# Binding a strand edge on a Bradyrhizobium LuxR-type protein

Let's begin with the surface the binder covered. On our target, an HTH luxR-type domain-containing protein from Bradyrhizobium, it comprised an exposed strand near the start of the chain, parts of the neighboring helices, and the loop at the chain's end. The structures and effects that follow were all predicted, and none came from a measurement.

Here is the target: MSPIPTLRTDVQETQCLEWCKAGKTNWEIGEILSISEKTVEFHLGNAMRKLGAGNRISAVIAGIKCGLIGL

And here is the starting minibinder, 89 residues long: SERRLRRILRRAGATDAEIRAALRIAARMIRNGNLREGYQLEISFPAGDDSVAFAVDGDNVVIRLLDANDNVLETLTMPKSEFFRIADQ

Predicted starting complex, target first:
């Protein structure tokens, strides 16, 4: 089952990653998106897992490379 | 058509801002070669249990509305050029 042809994402995950790219803290992202800081942490964790990234910076880079977020 | 594409996304629970975000993600992935034939992008939205899948078939983008069990509720096909025009608005 290694070749999975489907990338699944929640739109809020991509939004959190976009603001993370812009240098916002989790608290700031939560204020911008009207969600809790804990929910932001959950979304960024999911994004890191899906992108195979060990930290937020690596997740941003991977997200840009695959097109989930813009430059 | 653009109206039908937007309605599919709204049925999946997307707000207007989320529609723009989803279309831009799909367009970027198609343009950069990460979404090619045999692959699918599935996007879900906070307000709904349904999702929208984007795939490429030749010069066309295929958009499917999926329920929580991945049943296809509706399919829309349009040329890539039309899809990009809508996404770039």
């Amino acid at each position: 089952m290694s070749p999975i042809p489907t990338l699944r994402t929640d739109v809020q995950e991509t939004q959190c990653l976009e603001w993370c790219k812009a240098g916002k803290t989790n608290w700031e992202i939560g204020e911008i998106l009207s969600i809790s800081e804990k929910t932001v942490e959950f979304h960024l964790g999911n994004a890191m897992r899906k992108l195979g990234a060990g930290n937020r910076i690596s997740a941003v880079i991977a997200g840009i490379k695959c097109g989930l977020i813009g430059l | 058509s653009e109206r039908r594409l937007r309605r599919i996304l709204r049925r999946a629970g997307a707000t207007d801002a989320e529609i723009r975000a989803a279309l831009r993600i799909a367009a970027r992935m198609i343009r950069n070669g990460n979404l090619r034939e045999g692959y699918q992008l599935e996007i879900s939205f906070p307000a709904g249990d349904d999702s929208v899948a984007f795939a490429v078939d030749g010069d066309n983008v295929v958009i499917r509305l999926l329920d929580a069990n991945d049943n296809v509720l509706e399919t829309l096909t349009m040329p890539k050029s039309e899809f990009f025009r809508i996404a770039d608005q």

The binder's first strand paired with the target's strand through the backbones of Q40, E42 and S44. Its second helix placed I25, R28 and M29 against the region around target G67 and L68. A script chose the mutations, and each mutant was compared with the working design, meaning the best design so far.

## I to N at position 43

With I to N at position 43, predicted affinity fell sharply. On the binder's first strand, I43 had only grazed target T9 and V11, yet the mutant could not be placed reliably on the target. Those light contacts hardly explained the loss; perhaps the hydrophobic side chain supported the binder's own fold.

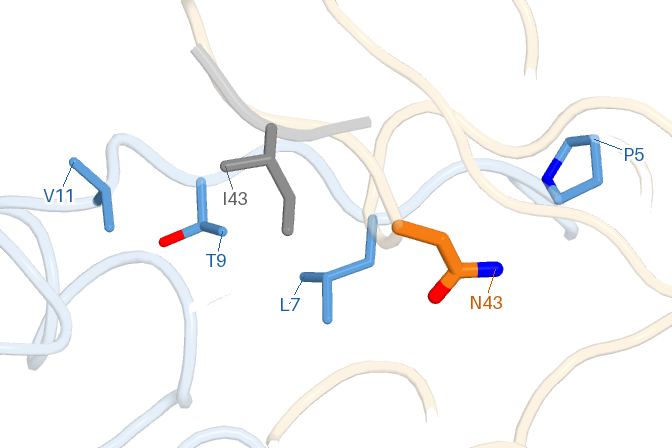
I to N at position 43, overlaid on the earlier pose, with the old side chain gray, the new one orange, and target P5, L7, T9 and V11 blue. In every panel, a dashed line is a polar contact in that particular model; the text follows the consensus of the predictions, so the two can differ.

## R to E at position 28, E to M at 42, S to D at 44

Combining R to E at position 28, E to M at 42 and S to D at 44 gave a poorer predicted binder. From the helix, R28 had hydrogen-bonded to the backbone of target G67, L68 and I69, whereas E28 hardly reached that loop. On the strand, M42 gave up the salt bridge to target R8, and D44 formed one instead. The lost loop bonds were a plausible cause, though not an isolated one.

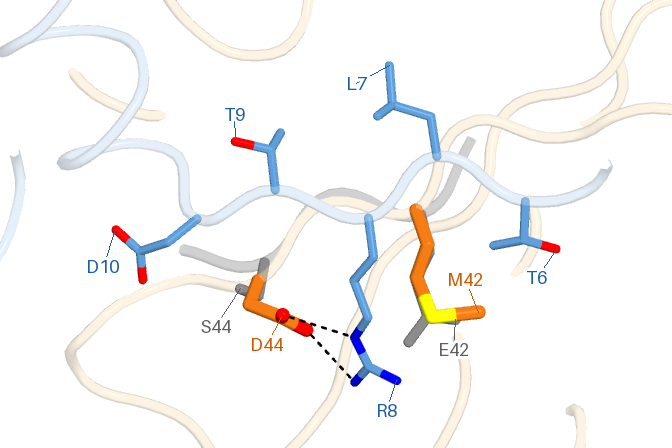
E to M at position 42 and S to D at 44, beside target T6 through D10.

## I to Q at position 25

Computed binding went down steeply with I to Q at position 25. This helix residue had rested against target T14 and L68, and glutamine kept only L68. A polar amide probably suited that nonpolar patch badly.

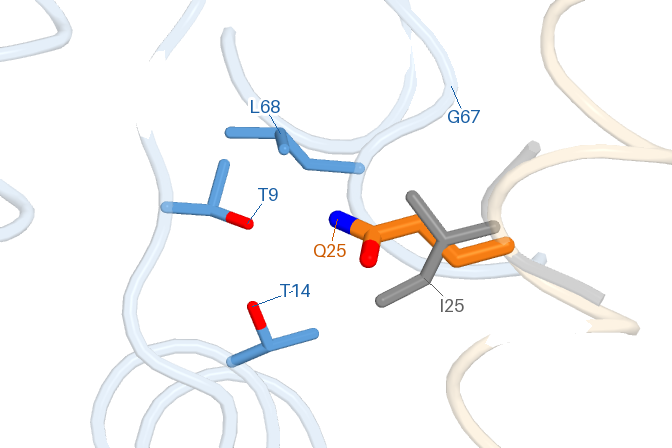
I to Q at position 25, near target T14 and L68.

## Q to F at position 40

Changing Q to F at position 40 was predicted to weaken binding. The ring still lay against target T6, and the backbone still bonded to target L7, but the backbone bond to target P5 disappeared. Binder M29 also lost touch with L7, suggesting that the bulky ring disturbed this end of the paired strands.

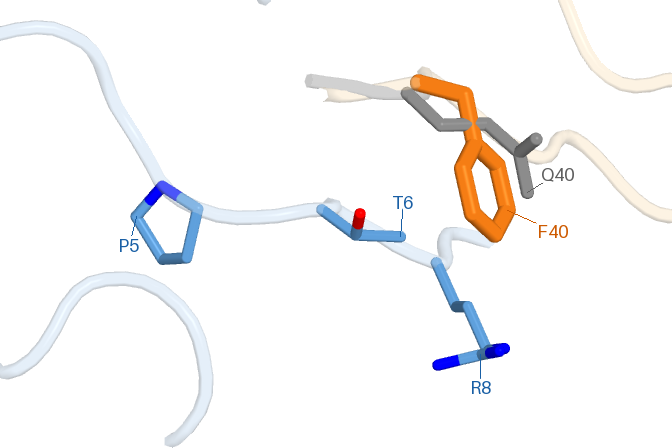
Q to F at position 40, with target P5, T6 and R8.

## M to N at position 29

The mutant with M to N at position 29 had much lower predicted affinity. Methionine had stretched from the helix to target L7 and G67. The shorter asparagine hydrogen-bonded to the G67 backbone but missed L7, and binder I25, R28 and N34 also lost contacts. Apparently the new bond could not make up for the lost reach.

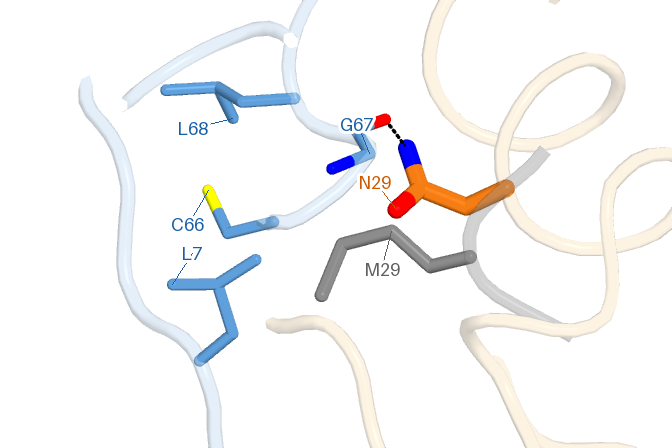
M to N at position 29, among target L7, C66, G67 and L68.

## F to I at position 45

F to I at position 45 made a far poorer predicted binder. In the loop after the binder's first strand, phenylalanine had covered target V11, which isoleucine only brushed. Both are hydrophobic, so the ring's size and shape probably mattered.

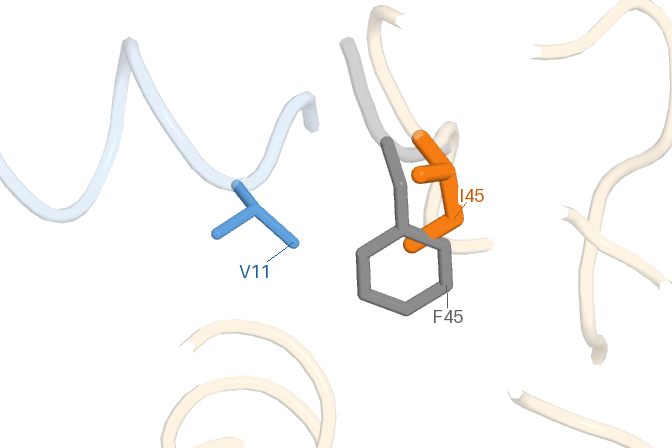
F to I at position 45, next to target V11.

## R to H at position 28, Q to E at 40, S to A at 44

Together, R to H at position 28, Q to E at 40 and S to A at 44 sent computed binding far down. No dependable model of the complex emerged. Histidine would be expected to fall short of the target loop backbone that R28 had bonded to, but two strand-pairing residues changed as well, leaving the cause open.

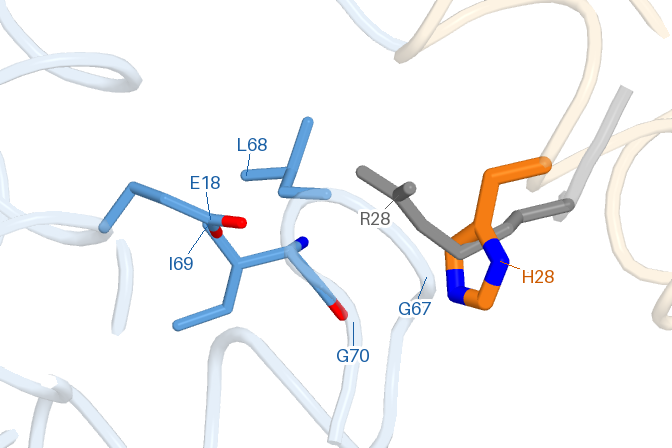
R to H at position 28, with target E18 and G67 through G70.

## Y to W at position 39

After Y to W at position 39, predicted affinity stayed about level, and the working design kept tyrosine. Either ring in this binder loop lay against target P5. Aromatic faces generally suit proline, and the larger one seemed to add little.

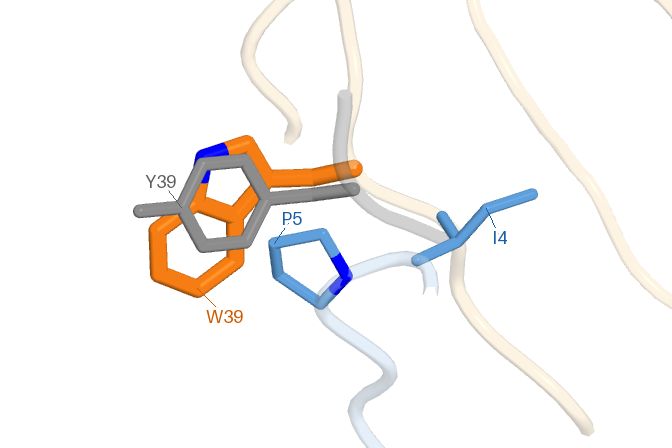
Y to W at position 39, beside target I4 and P5.

## M to F at position 29

M to F at position 29 was predicted to weaken binding greatly. Phenylalanine retained methionine's contacts with target L7 and G67 and added C66 and L68, so contacts alone did not explain the result. One inference is that a rigid ring fitted this space less comfortably than a flexible chain.

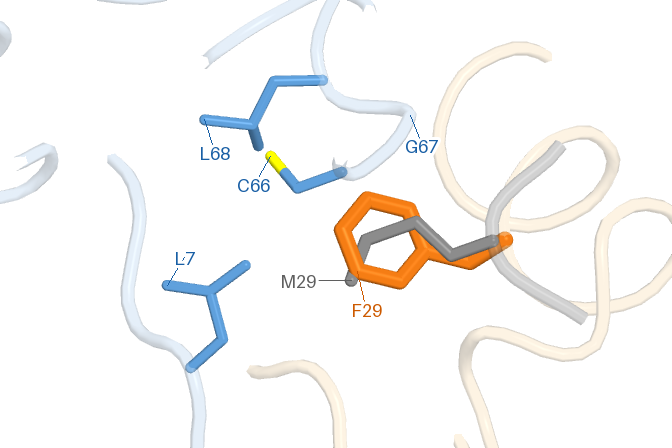
M to F at position 29, among target L7, C66, G67 and L68.

## M to A at position 29, N to Q at 34, Q to E at 40

Predicted affinity fell a long way with M to A at position 29, N to Q at 34 and Q to E at 40. Binder Q34, in a loop, still held target K65 and C66, and E40 preserved the strand pairing. Alanine, however, lost target L7 and scarcely met G67, while binder R28 lost its bond to G67. That pointed toward position 29 without proving it responsible.

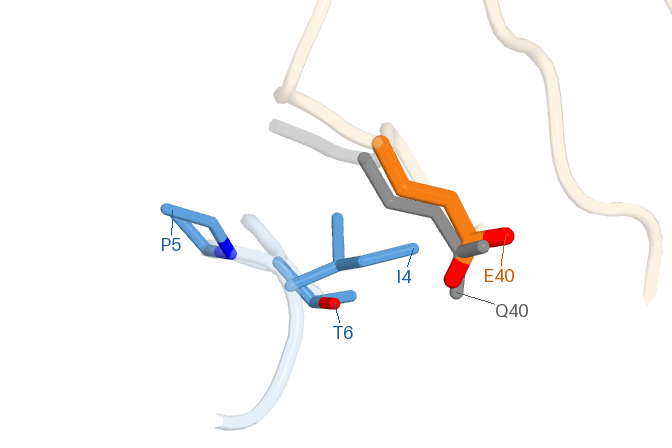
Q to E at position 40, near target I4, P5 and T6.

## E to D at position 18, M to F at 29, Q to K at 40

A mutant carrying E to D at position 18, M to F at 29 and Q to K at 40 had lower predicted affinity. On the binder's helix, D18 still touched target V11, and on its strand K40 stayed paired. F29 again spread onto target C66 and L68, while binder I25, R28 and N34 lost contacts nearby. The setback was smaller than with F29 alone, for reasons the contacts did not reveal.

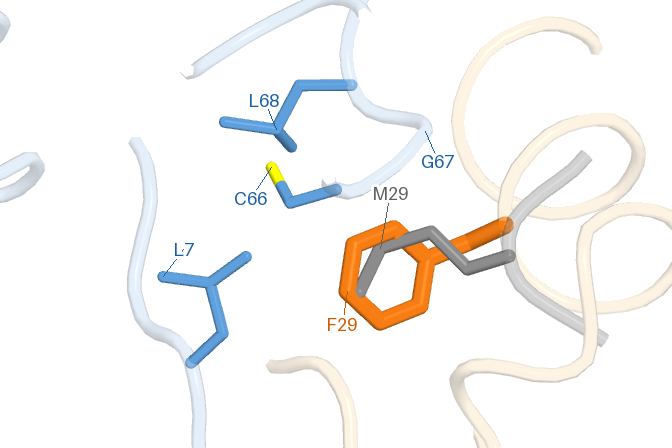
M to F at position 29, facing target L7 and C66 through L68.

## I to T at position 25

With I to T at position 25, computed binding went down. Threonine, like glutamine earlier, kept target L68 and lost T14. Its penalty was milder, possibly because it retained isoleucine's branching near the backbone despite being polar.

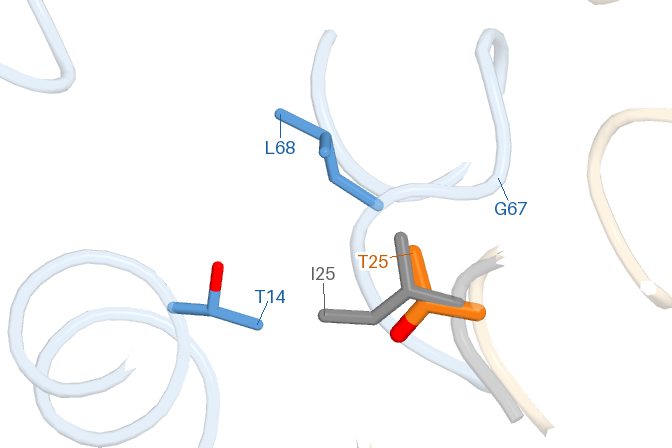
I to T at position 25, with target T14, G67 and L68.

## N to F at position 32, I to T at 43, S to G at 44

N to F at position 32, I to T at 43 and S to G at 44 produced a much poorer predicted binder. Binder N32 had skimmed target K65 through G67 from the helix, I43 had skimmed T9 and V11, and S44 had paired with their backbone. The mutant's placement was too uncertain to read. A polar residue at 43 and a flexible glycine beside it may have destabilized the strand, although F32 could also have contributed.

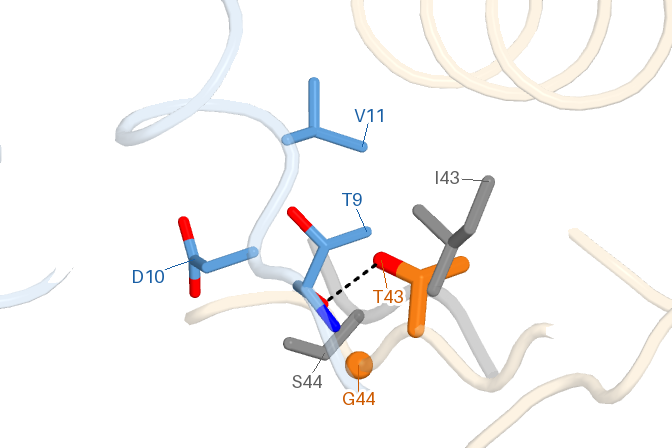
S to G at position 44 and I to T at 43, near target T9, D10 and V11.

## E to D at position 18, Y to M at 39, I to F at 43

Predicted affinity was lower after E to D at position 18, Y to M at 39 and I to F at 43. Binder D18 and M39 kept their respective contacts with target V11 and P5, and F43 met target T9 and V11 more fully than isoleucine had. None of this explained the decline. Still, unlike the mutants with a polar residue at 43, this one kept a defined pose.

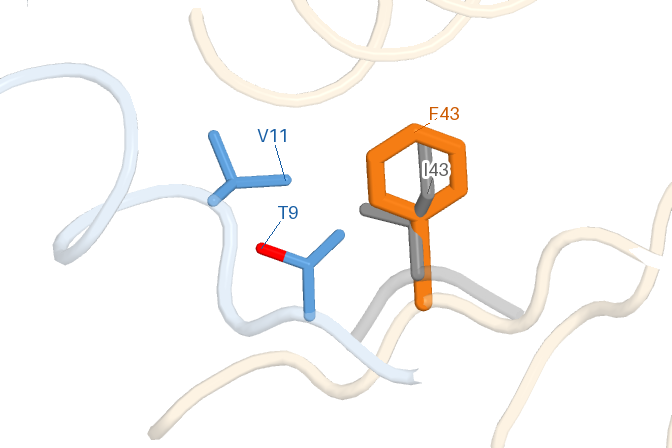
I to F at position 43, beside target T9 and V11.

## E to I at position 42

With E to I at position 42, predicted affinity rose, and this mutant became the working design. Isoleucine gave up glutamate's salt bridge to target R8 but still leaned on that residue, reached T6 as well, and kept the backbone bonds to L7 and T9. Its preference for strands and its added packing may have outweighed the lost charge pair. Methionine had made similar contacts earlier, but its companion mutations obscured its effect.

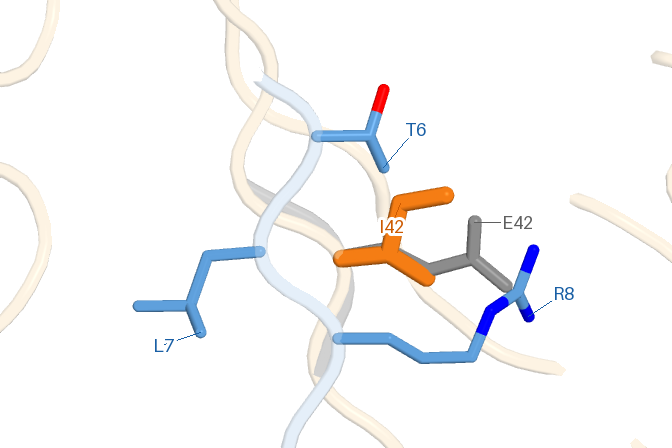
E to I at position 42, across from target T6, L7 and R8.

## I to T at position 25, R to E at 28, N to S at 34

On the new working design, I to T at position 25, R to E at 28 and N to S at 34 were predicted to weaken binding severely. T25 traded contact with target T14 for a bond to the L68 backbone, and S34 bonded to target C66 in place of K65. E28 lost arginine's bonds to target G67 and L68, along with its contacts with I69 and G70. A charged glutamate cannot donate hydrogen bonds to backbone carbonyls, which probably added to the cost already seen for T25.

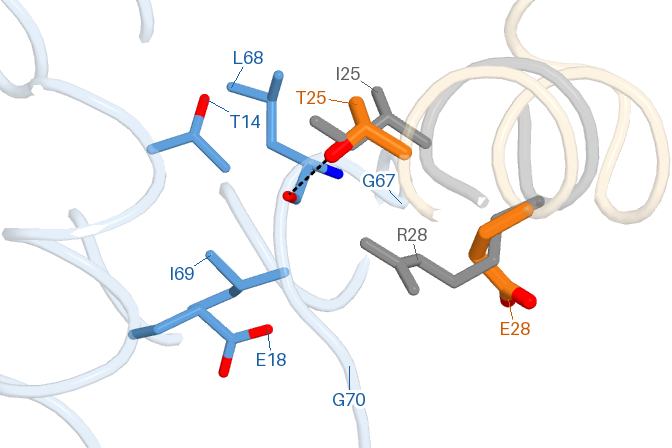
R to E at position 28 and I to T at 25, with target T14, E18 and G67 through G70.

## I to V at position 25, M to R at 29, I to E at 42

Computed binding went up with I to V at position 25, M to R at 29 and I to E at 42, and all three entered the working design. Valine preserved the contacts with target T14 and L68. Arginine reached target L7 and G67, as methionine had, and added a hydrogen bond to the C66 backbone, so it plausibly offered flexible packing with a useful polar tip. E42 restored the starting residue and its salt bridge to target R8, while binder D70 lost its own bridge to R8. No single mutation could be given the credit.

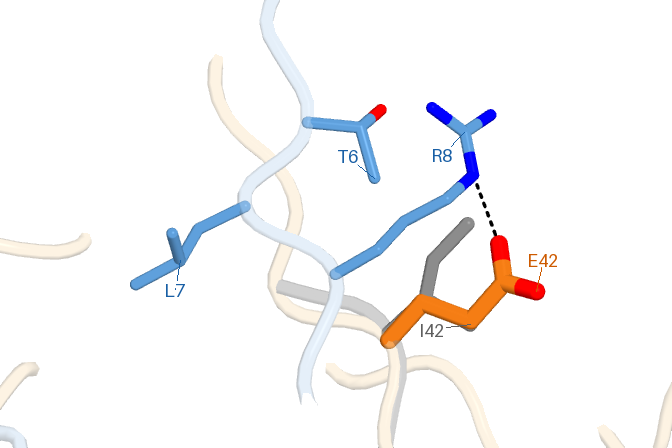
I to E at position 42, opposite target T6, L7 and R8.

## The design with I to V at position 25 and M to R at 29

That mutant was the best overall, and this was its sequence: SERRLRRILRRAGATDAEIRAALRVAARRIRNGNLREGYQLEISFPAGDDSVAFAVDGDNVVIRLLDANDNVLETLTMPKSEFFRIADQ

It was a far better predicted binder than the starting design, with a confidently modelled interface in which binder R28 also formed a salt bridge with target E18. Because position 42 had reverted, the net gain belonged to V25 and R29 as a pair.

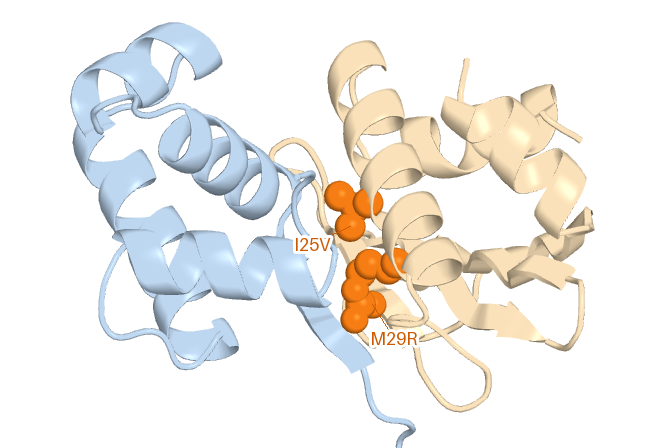
The whole final complex, with the target pale blue, the binder pale orange, and the changed side chains, V25 and R29, as orange spheres.

## What this target wants from a binder

So what should you take away? The predictions favored a binder strand that paired with the target backbone through positions 40, 42 and 44, with a hydrophobic residue at 43, preferably isoleucine. At 42, isoleucine outperformed glutamate in the starting design but was never tried alongside V25 and R29. Aromatic residues suited the flanking loops: tyrosine or tryptophan at 39 against target P5, and phenylalanine at 45 against target V11.

On the helix, they favored a branched, nonpolar residue at 25, an arginine at 28 to bond with the target's terminal loop, and a long, flexible side chain at 29 that reached target L7, with arginine there in the best design. They argued against polar residues at 25 or 43, a short side chain at 29, phenylalanine at 29 or 40, and losing the ring at 45. Every mutant that replaced R28 also had lower predicted affinity, although that position was never changed alone.